# Edits to a nanobody designed against small ubiquitin-related modifier

The target is small ubiquitin-related modifier: MSGITNATVPNQDAAGLNQNQQEEKKPSTADQNHINLKVKGQDGNEVFFRIKRNTQLKKLMNAYCDRQSMELSSVAFLFDGRRLRPEQTPDELEMEDGDEIDAMLHQTGGSLCGVIIYTN

The starting nanobody, numbered sequentially along its chain, is: DVQLVESGGGLVQPGGSLRLSCAASGFTISGNTMGWFRQAPGKEREFIGAIDLKSDISYYAVSEKGRFTISRDNSKNTLYLQMNSLRPEDTAVYYCAAGPPGGSFTSNGNNAPYWGQGTLVTVSS

In silico complex, binder last:
Amino acid sequence: MSGITNATVPNQDAAGLNQNQQEEKKPSTADQNHINLKVKGQDGNEVFFRIKRNTQLKKLMNAYCDRQSMELSSVAFLFDGRRLRPEQTPDELEMEDGDEIDAMLHQTGGSLCGVIIYTN
Amino acid sequence: DVQLVESGGGLVQPGGSLRLSCAASGFTISGNTMGWFRQAPGKEREFIGAIDLKSDISYYAVSEKGRFTISRDNSKNTLYLQMNSLRPEDTAVYYCAAGPPGGSFTSNGNNAPYWGQGTLVTVSS
Repeated sequence: MSGITNATVPNQDAAGLNQNQQEEKKPSTADQNHINLKVKGQDGNEVFFRIKRNTQLKKLMNAYCDRQSMELSSVAFLFDGRRLRPEQTPDELEMEDGDEIDAMLHQTGGSLCGVIIYTN
Repeated sequence: DVQLVESGGGLVQPGGSLRLSCAASGFTISGNTMGWFRQAPGKEREFIGAIDLKSDISYYAVSEKGRFTISRDNSKNTLYLQMNSLRPEDTAVYYCAAGPPGGSFTSNGNNAPYWGQGTLVTVSS
């Protein structure tokens, strides 16, 4: 660096005279950074989430469990038949808007082969 | 001194829309999880939806069609609940609640440290 700083070139205001600019041309696909995911429990309850595609699914999992008064360790979350891990993100899993996650609760009281059964 | 004050409730016809406001004071909403609950006469308080404003995650208990949307205006320290396509079953007192970062609301909100007074929404033909 030759010791000159252009950081204070307010001539961007000089650009206010004629040139151009084309910078905010973002197509308004605002949901490219967010996706909507539905989590379905075995009892038919559904929770709709809107999250950024680079957010760890741990936050979705914790929120679902807290609302259902469940412990995270007692729920398996499945996408496309595979168990999700908390550190994964929608981008990593190539999830798309509207995708569904199944929540499988392991409860005492008659569970067979990992099937969740409420006896009440 | 944390306070949450809801407003915007009232009488609306089925199919109508209403936007509720929750003005917060004593803390800034932008670093917190904020939520909306409702309680219909004779029923337990139920969760509607929440937003973690730090991570920009929102989630809703009943939203297959996106009838309810949470938004905010950080410059006014205010949370909103937009309700569309209202039905008589949506009649309830609506509450705003605040929680700490990293905390999520239980279904009835018993873990929320701060609540507003509620605003009544009546959907009636």

All structures and effects on binding described here are computed, and none has been measured in an experiment.

(1) I57W+T106H underperforms the starting design, the initial incumbent, by a wide margin in silico. In the incumbent, I57 of CDR2 rests against target I51 and K59, which lie on a strand and a helix respectively, while T106 of CDR3 only grazes target D66 and R67. The mutant cannot be placed reliably on the target. Tryptophan may be too bulky for the space that isoleucine fills, but its effect is not separated from that of the histidine.

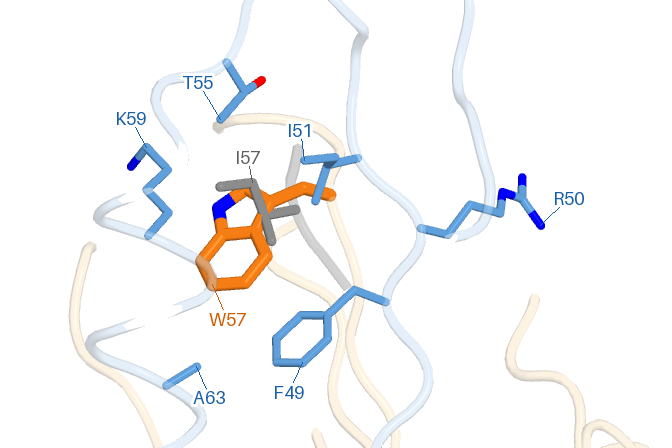
I57W is shown near target F49, I51 and K59, with the old side chain gray, the new one orange and target residues blue. In every panel, a dashed line is a polar contact in that particular model; some don't hold up in repeat predictions, and the text doesn't count them.

(2) S58D+Y59I is predicted to be harmful. These CDR2 neighbours have different jobs: S58 makes a backbone-to-backbone hydrogen bond with target R50, and Y59 lies against target F49, A63 and R67. No dependable binding geometry emerges for the mutant. A short, branched isoleucine plausibly fails to span strand and helix as tyrosine does, although the aspartate could also contribute.

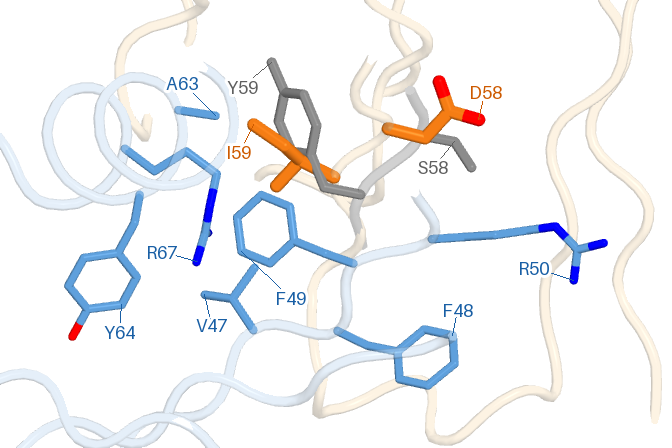
Y59I+S58D is overlaid on the incumbent's pose, beside target F49, R50, A63 and R67.

(3) D56G+S58M+Y59W strongly underperforms in silico. Besides changing the same CDR2 pair, it removes the side chain of binder D56, a residue that hydrogen-bonds to target H34 and leans on target K52. The new contacts are uncertain, so the loss could stem from the missing carboxylate, the larger residues at 58 and 59, or both.

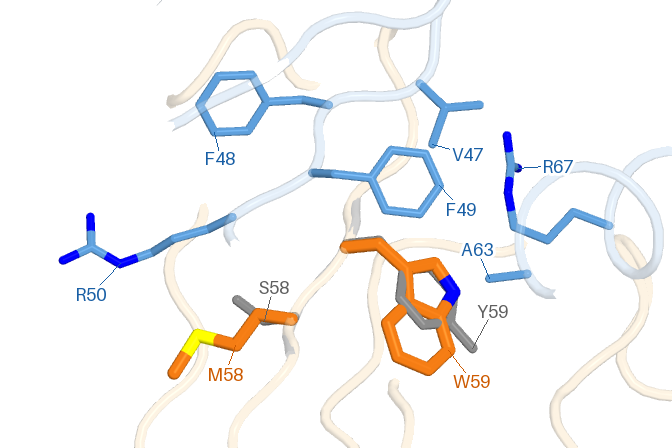
Y59W+S58M is superimposed on the incumbent's pose, with target F48, F49, R50 and R67.

(4) Y59F+F105V is predicted to be harmful. The first edit keeps the ring that meets target F49, A63 and R67 and deletes only its hydroxyl. The second shrinks a CDR3 residue that just brushes target D66 and R67. The mutant has no trustworthy pose, and the old contacts do not readily explain the decline.

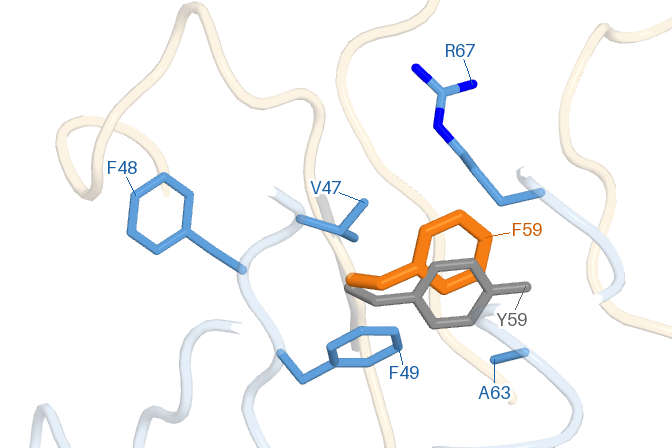
Y59F is shown among target V47, F48, F49, A63 and R67.

(5) S104E+T106I is predicted to be harmless but brings no gain, so the incumbent stays. Binder S104, in CDR3, hydrogen-bonds to and sits against target D66, whereas neither E104 nor I106 keeps a stable target contact. Glutamate would be expected to avoid the like charge of D66. New packing may compensate, as binder V62 meets target F48 and binder F105 settles against target A63 and D66.

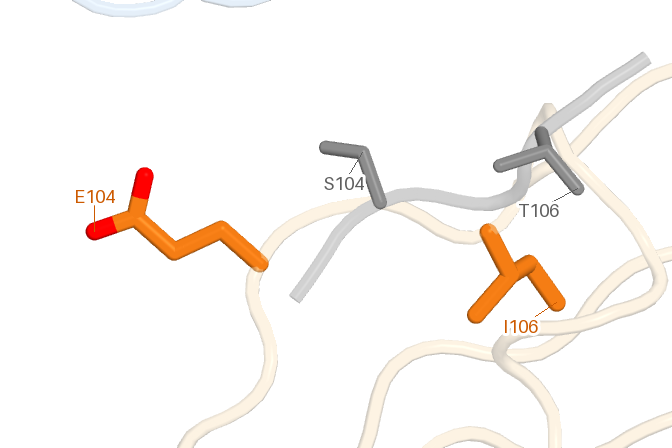
S104E+T106I is shown with the old binder laid onto the new pose and no target residue near enough to draw.

(6) Y59F+S107E performs on a par with the incumbent in silico and is not retained. In a shifted pose, binder F59 touches target V47, F49 and R67. In CDR3, the hydrogen bond from S107 to the backbone of target R67 gives way to a salt bridge between E107 and that arginine, and binder F105 gains a backbone hydrogen bond to it. The tyrosine hydroxyl thus appears dispensable, at least alongside E107.

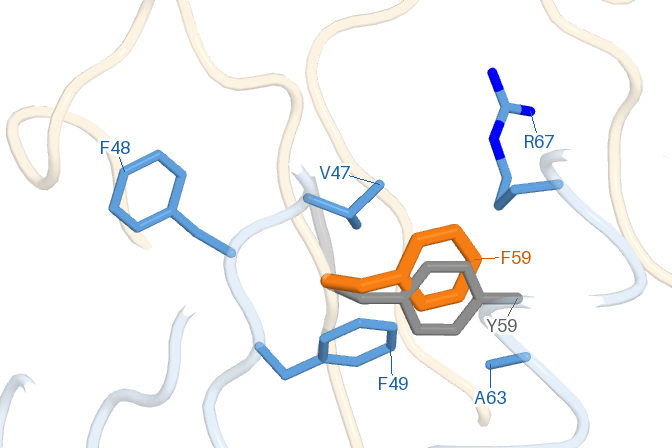
The Y59F edit appears with target V47, F49 and R67.

(7) S55W+S107Y is predicted to be harmless, without displacing the incumbent. Tryptophan at CDR2 position 55 lies against target K59, as serine did, while binder Y107 loses the hydrogen bond to target R67 and hardly reaches it. The pose moves, breaking the hydrogen bond from binder S104 to target D66 and forming a salt bridge from binder D56 to target K52. These changes may roughly cancel, and position 55 seems to have room for bulk.

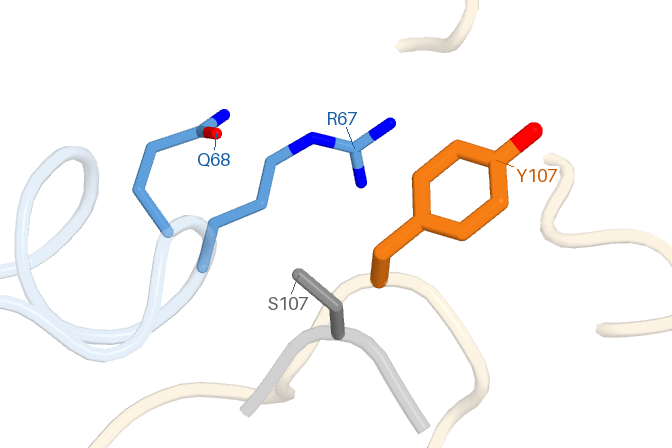
S107Y is shown next to target R67 and Q68.

(8) I57W+F105Y+T106D is predicted to be very harmful. The two CDR3 residues originally make only glancing contact with target D66 and R67, whereas binder I57 nestles against target I51 and K59. The mutant's placement is unresolved. A second large loss involving W57 supports the idea of limited space there, though again other edits accompany it, including an aspartate introduced near the acidic target D66.

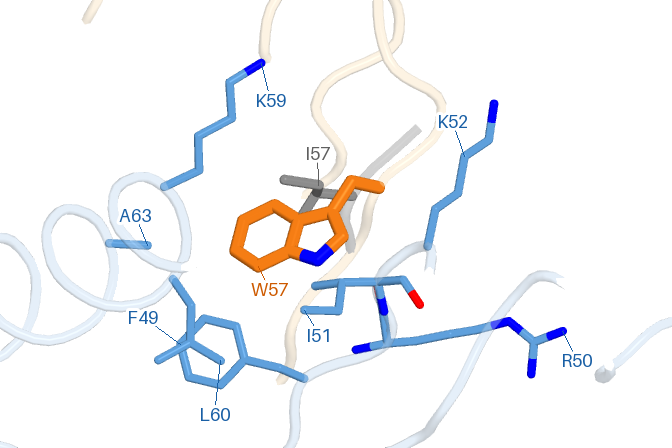
I57W is laid onto the incumbent's pose, among target F49, I51, K59 and L60.

(9) Y59F+S104L+F105S underperforms severely in silico. Leucine cannot reproduce a serine hydroxyl's hydrogen bond to target D66, and binder position 105 loses its ring. No reliable pose shows what replaces them. Because Y59F is tolerated in mutant 6, suspicion falls more on the two CDR3 edits.

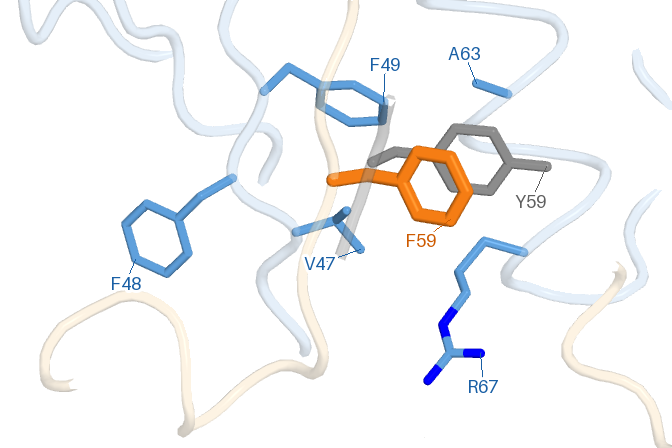
Y59F is drawn against target F49, A63 and R67.

(10) S104K+T106R+S107Y is predicted to be highly harmful. Three small hydroxyl-bearing CDR3 residues become large ones, including the serines that hydrogen-bond to target D66 and the backbone of target R67. Positive charges might seem suited to D66, yet no convincing complex results. The long side chains may be hard to accommodate at these points of the loop.

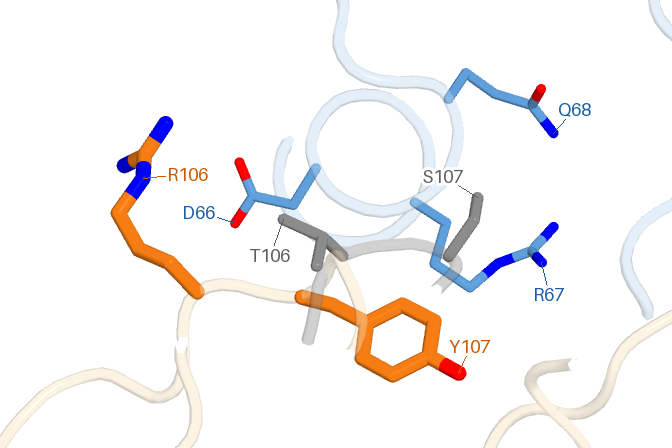
S107Y+T106R is overlaid on the incumbent's pose, near target D66, R67 and Q68.

(11) D56E+S58G+Y59N underperforms in silico. It lengthens the acid that contacts target H34 and K52, puts flexible glycine where the backbone pairs with target R50, and removes the ring that lies on target F49, A63 and R67. A looser strand and reduced packing are reasonable explanations, but the mutant's geometry is too uncertain to confirm either.

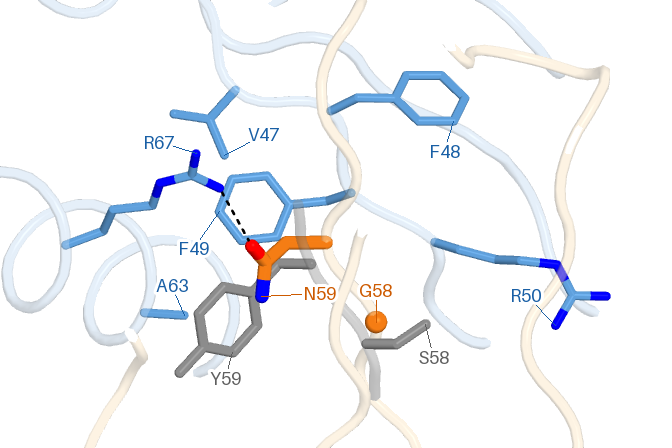
Y59N+S58G is shown with target F49, R50, A63 and R67.

(12) S55E+Y59E comes out level with the incumbent in silico and is not carried forward. Binder E55 keeps the packing against target K59 and adds a salt bridge to it, while binder E59 touches target V47 and F49 and pairs with the charge of target R67. As the pose shifts, binder V62 meets target F48 and binder F105 gains a backbone hydrogen bond to R67, but binder S104 loses its hold on target D66. New salt bridges alone evidently do not guarantee a predicted gain.

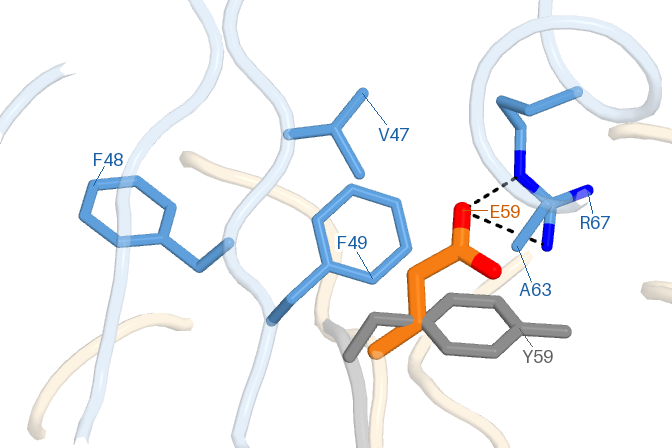
Y59E is shown near target V47, F49 and R67, with the old binder laid onto the new pose.

(13) S104L+T106M is predicted to be strongly harmful. Two small polar CDR3 residues facing target D66 become larger and hydrophobic, and the binder no longer finds a well-defined position. As in mutant 9, leucine removes the hydroxyl at 104. Mutant 5 loses the same hydrogen bond at no net cost, however, so side-chain shape or a lack of compensating contacts may also matter.

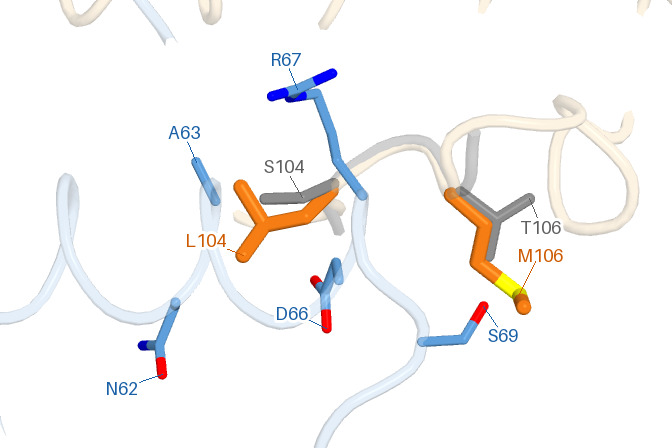
S104L+T106M is superimposed on the incumbent's pose, beside target A63, D66 and R67.

(14) S58E+G99V outperforms the starting design in silico and becomes the incumbent. Binder E58 preserves the backbone pairing with target R50 and adds both packing and a salt bridge to that arginine. Glutamate appears to have the reach and charge to build on the existing contact. CDR3 position 99 has no persistent target contact before or after, which makes E58 the more obvious explanation, although an indirect effect of valine on the loop cannot be excluded.

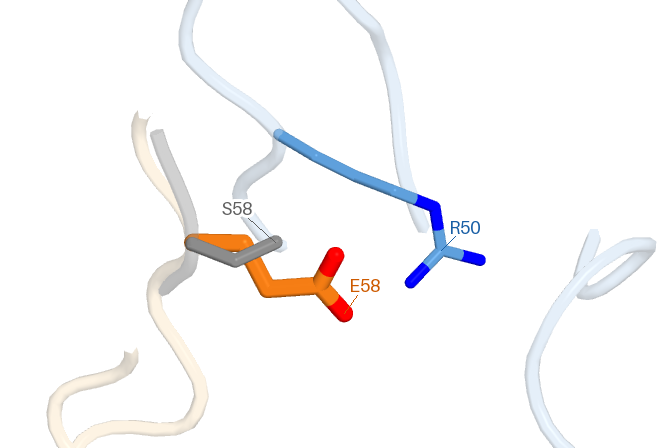
S58E is shown with target R50, the old binder being laid onto the new pose.

(15) S104K+T106M, added to the new incumbent, underperforms it greatly in silico. In that design, binder S104 rests on target D66 and binder T106 skims target R67. The mutant's contacts cannot be assigned with confidence. Both substitutions have already featured in large losses, suggesting a poor fit against the target helix without showing which is responsible.

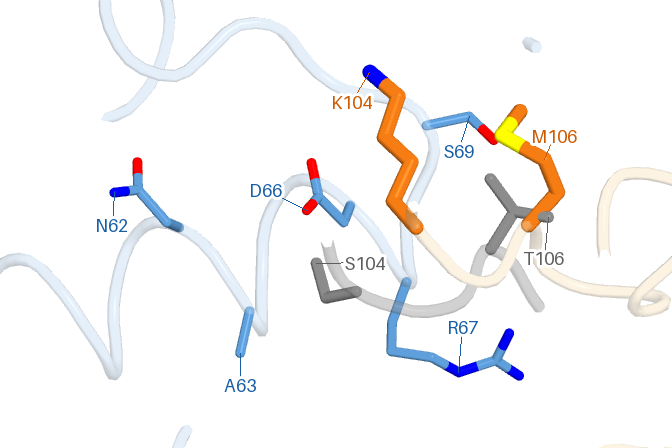
S104K+T106M appears alongside target N62, A63, D66, R67 and S69.

(16) S55G+G103R+S107R is predicted to be helpful, and all three edits join the incumbent. Binder S55 had only marginal contact with target K59, whereas G55 makes a backbone hydrogen bond to target H34. In CDR3, R103 forms a salt bridge with target D66 where glycine had no lasting contact, and R107 exchanges serine's faint contact with target R67 for a hydrogen bond to target Q68. The pose also shifts: binder D52 gains a salt bridge to K59, and binder D56 pairs backbones with target K52 and touches target T55. Glycine may let CDR2 settle closer while arginine complements D66, but no single edit can take the credit.

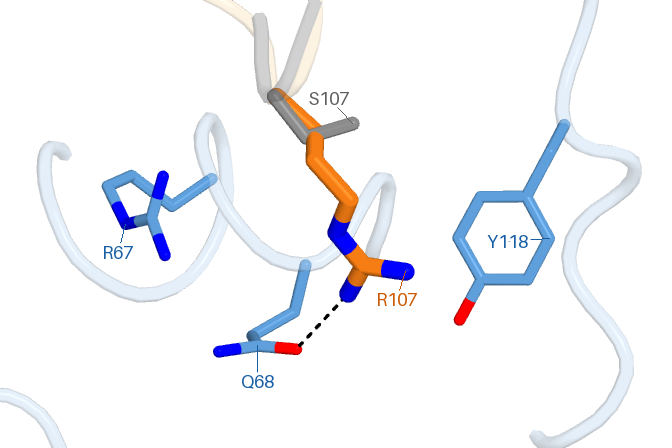
S107R is shown near target R67, Q68 and Y118, with the old binder laid onto the new pose.

(17) S104T+T106L outperforms the incumbent in silico and is kept. Binder S104 had lain against target A63 and D66, with a backbone hydrogen bond to the latter; T104 hydrogen-bonds to and packs against D66. Binder L106 turns a slight touch on D66 into packing and adds a backbone hydrogen bond to target R67. Binder R107 gives up target Q68 for its own backbone hydrogen bond to R67. Threonine conserves a small hydroxyl-bearing side chain, which together with leucine may seat the loop better against the helix.

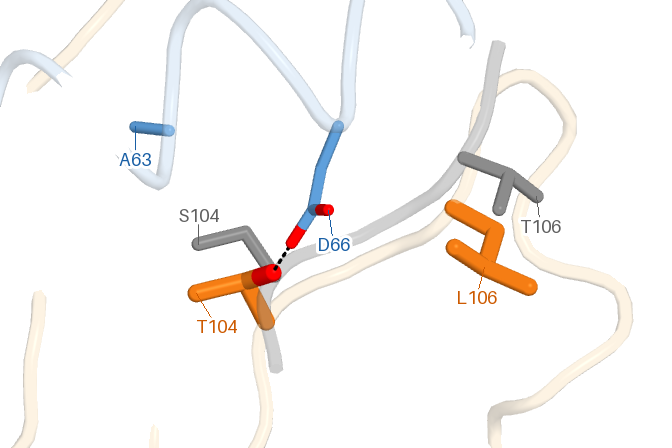
S104T+T106L is shown beside target A63 and D66.

The best design overall carries S55G+S58E+G99V+G103R+S104T+T106L+S107R. It far outperforms the starting design in silico, and its interface is predicted with moderate confidence.

Its sequence is: DVQLVESGGGLVQPGGSLRLSCAASGFTISGNTMGWFRQAPGKEREFIGAIDLKGDIEYYAVSEKGRFTISRDNSKNTLYLQMNSLRPEDTAVYYCAAVPPGRTFLRNGNNAPYWGQGTLVTVSS

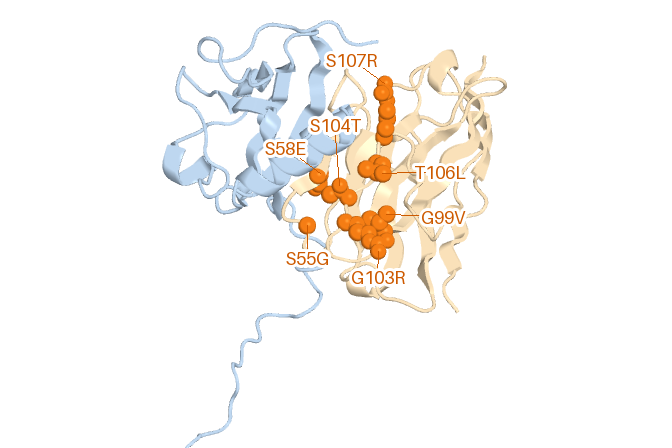
The whole final complex is shown with the target pale blue, the binder pale orange and side chains that differ from the start as orange spheres.

Against this target, the predictions favor a binder that pairs its backbone with the target strand and covers the adjoining helix. Binder D56, E58 and Y60 make the backbone bonds, to target K52, R50 and F48 respectively. Acidic side chains at binder positions 52, 56 and 58 complement target K59, K52 and R50, and glycine at 55 bonds through the backbone to target H34. Hydrophobic packing comes from binder I57, against target F49, I51, K59 and L60, and from binder Y59, against target F49, A63 and R67. In the binder framework, F47 adds contact with target R67, and K65 with target F48. In CDR3, the favored combination is a small hydroxyl-bearing residue at 104 and leucine at 106 against target D66, with backbone hydrogen bonds from 106 and 107 to R67. Arginines at 103 and 107 belong to a helpful set of edits, although the salt bridge from 103 is not among the final design's main contacts.

The predictions disfavor tryptophan at binder position 57, leucine or lysine at 104, methionine at 106 and replacement of F105, all judged only in combination with other edits. No mutant that replaces binder Y59 improves on its incumbent, though phenylalanine and glutamate are each tolerated in a setting with a new salt bridge to target R67. Overall, the predictions favor keeping binder I57 and Y59 and adding complementary charge around them while preserving the hold on target D66.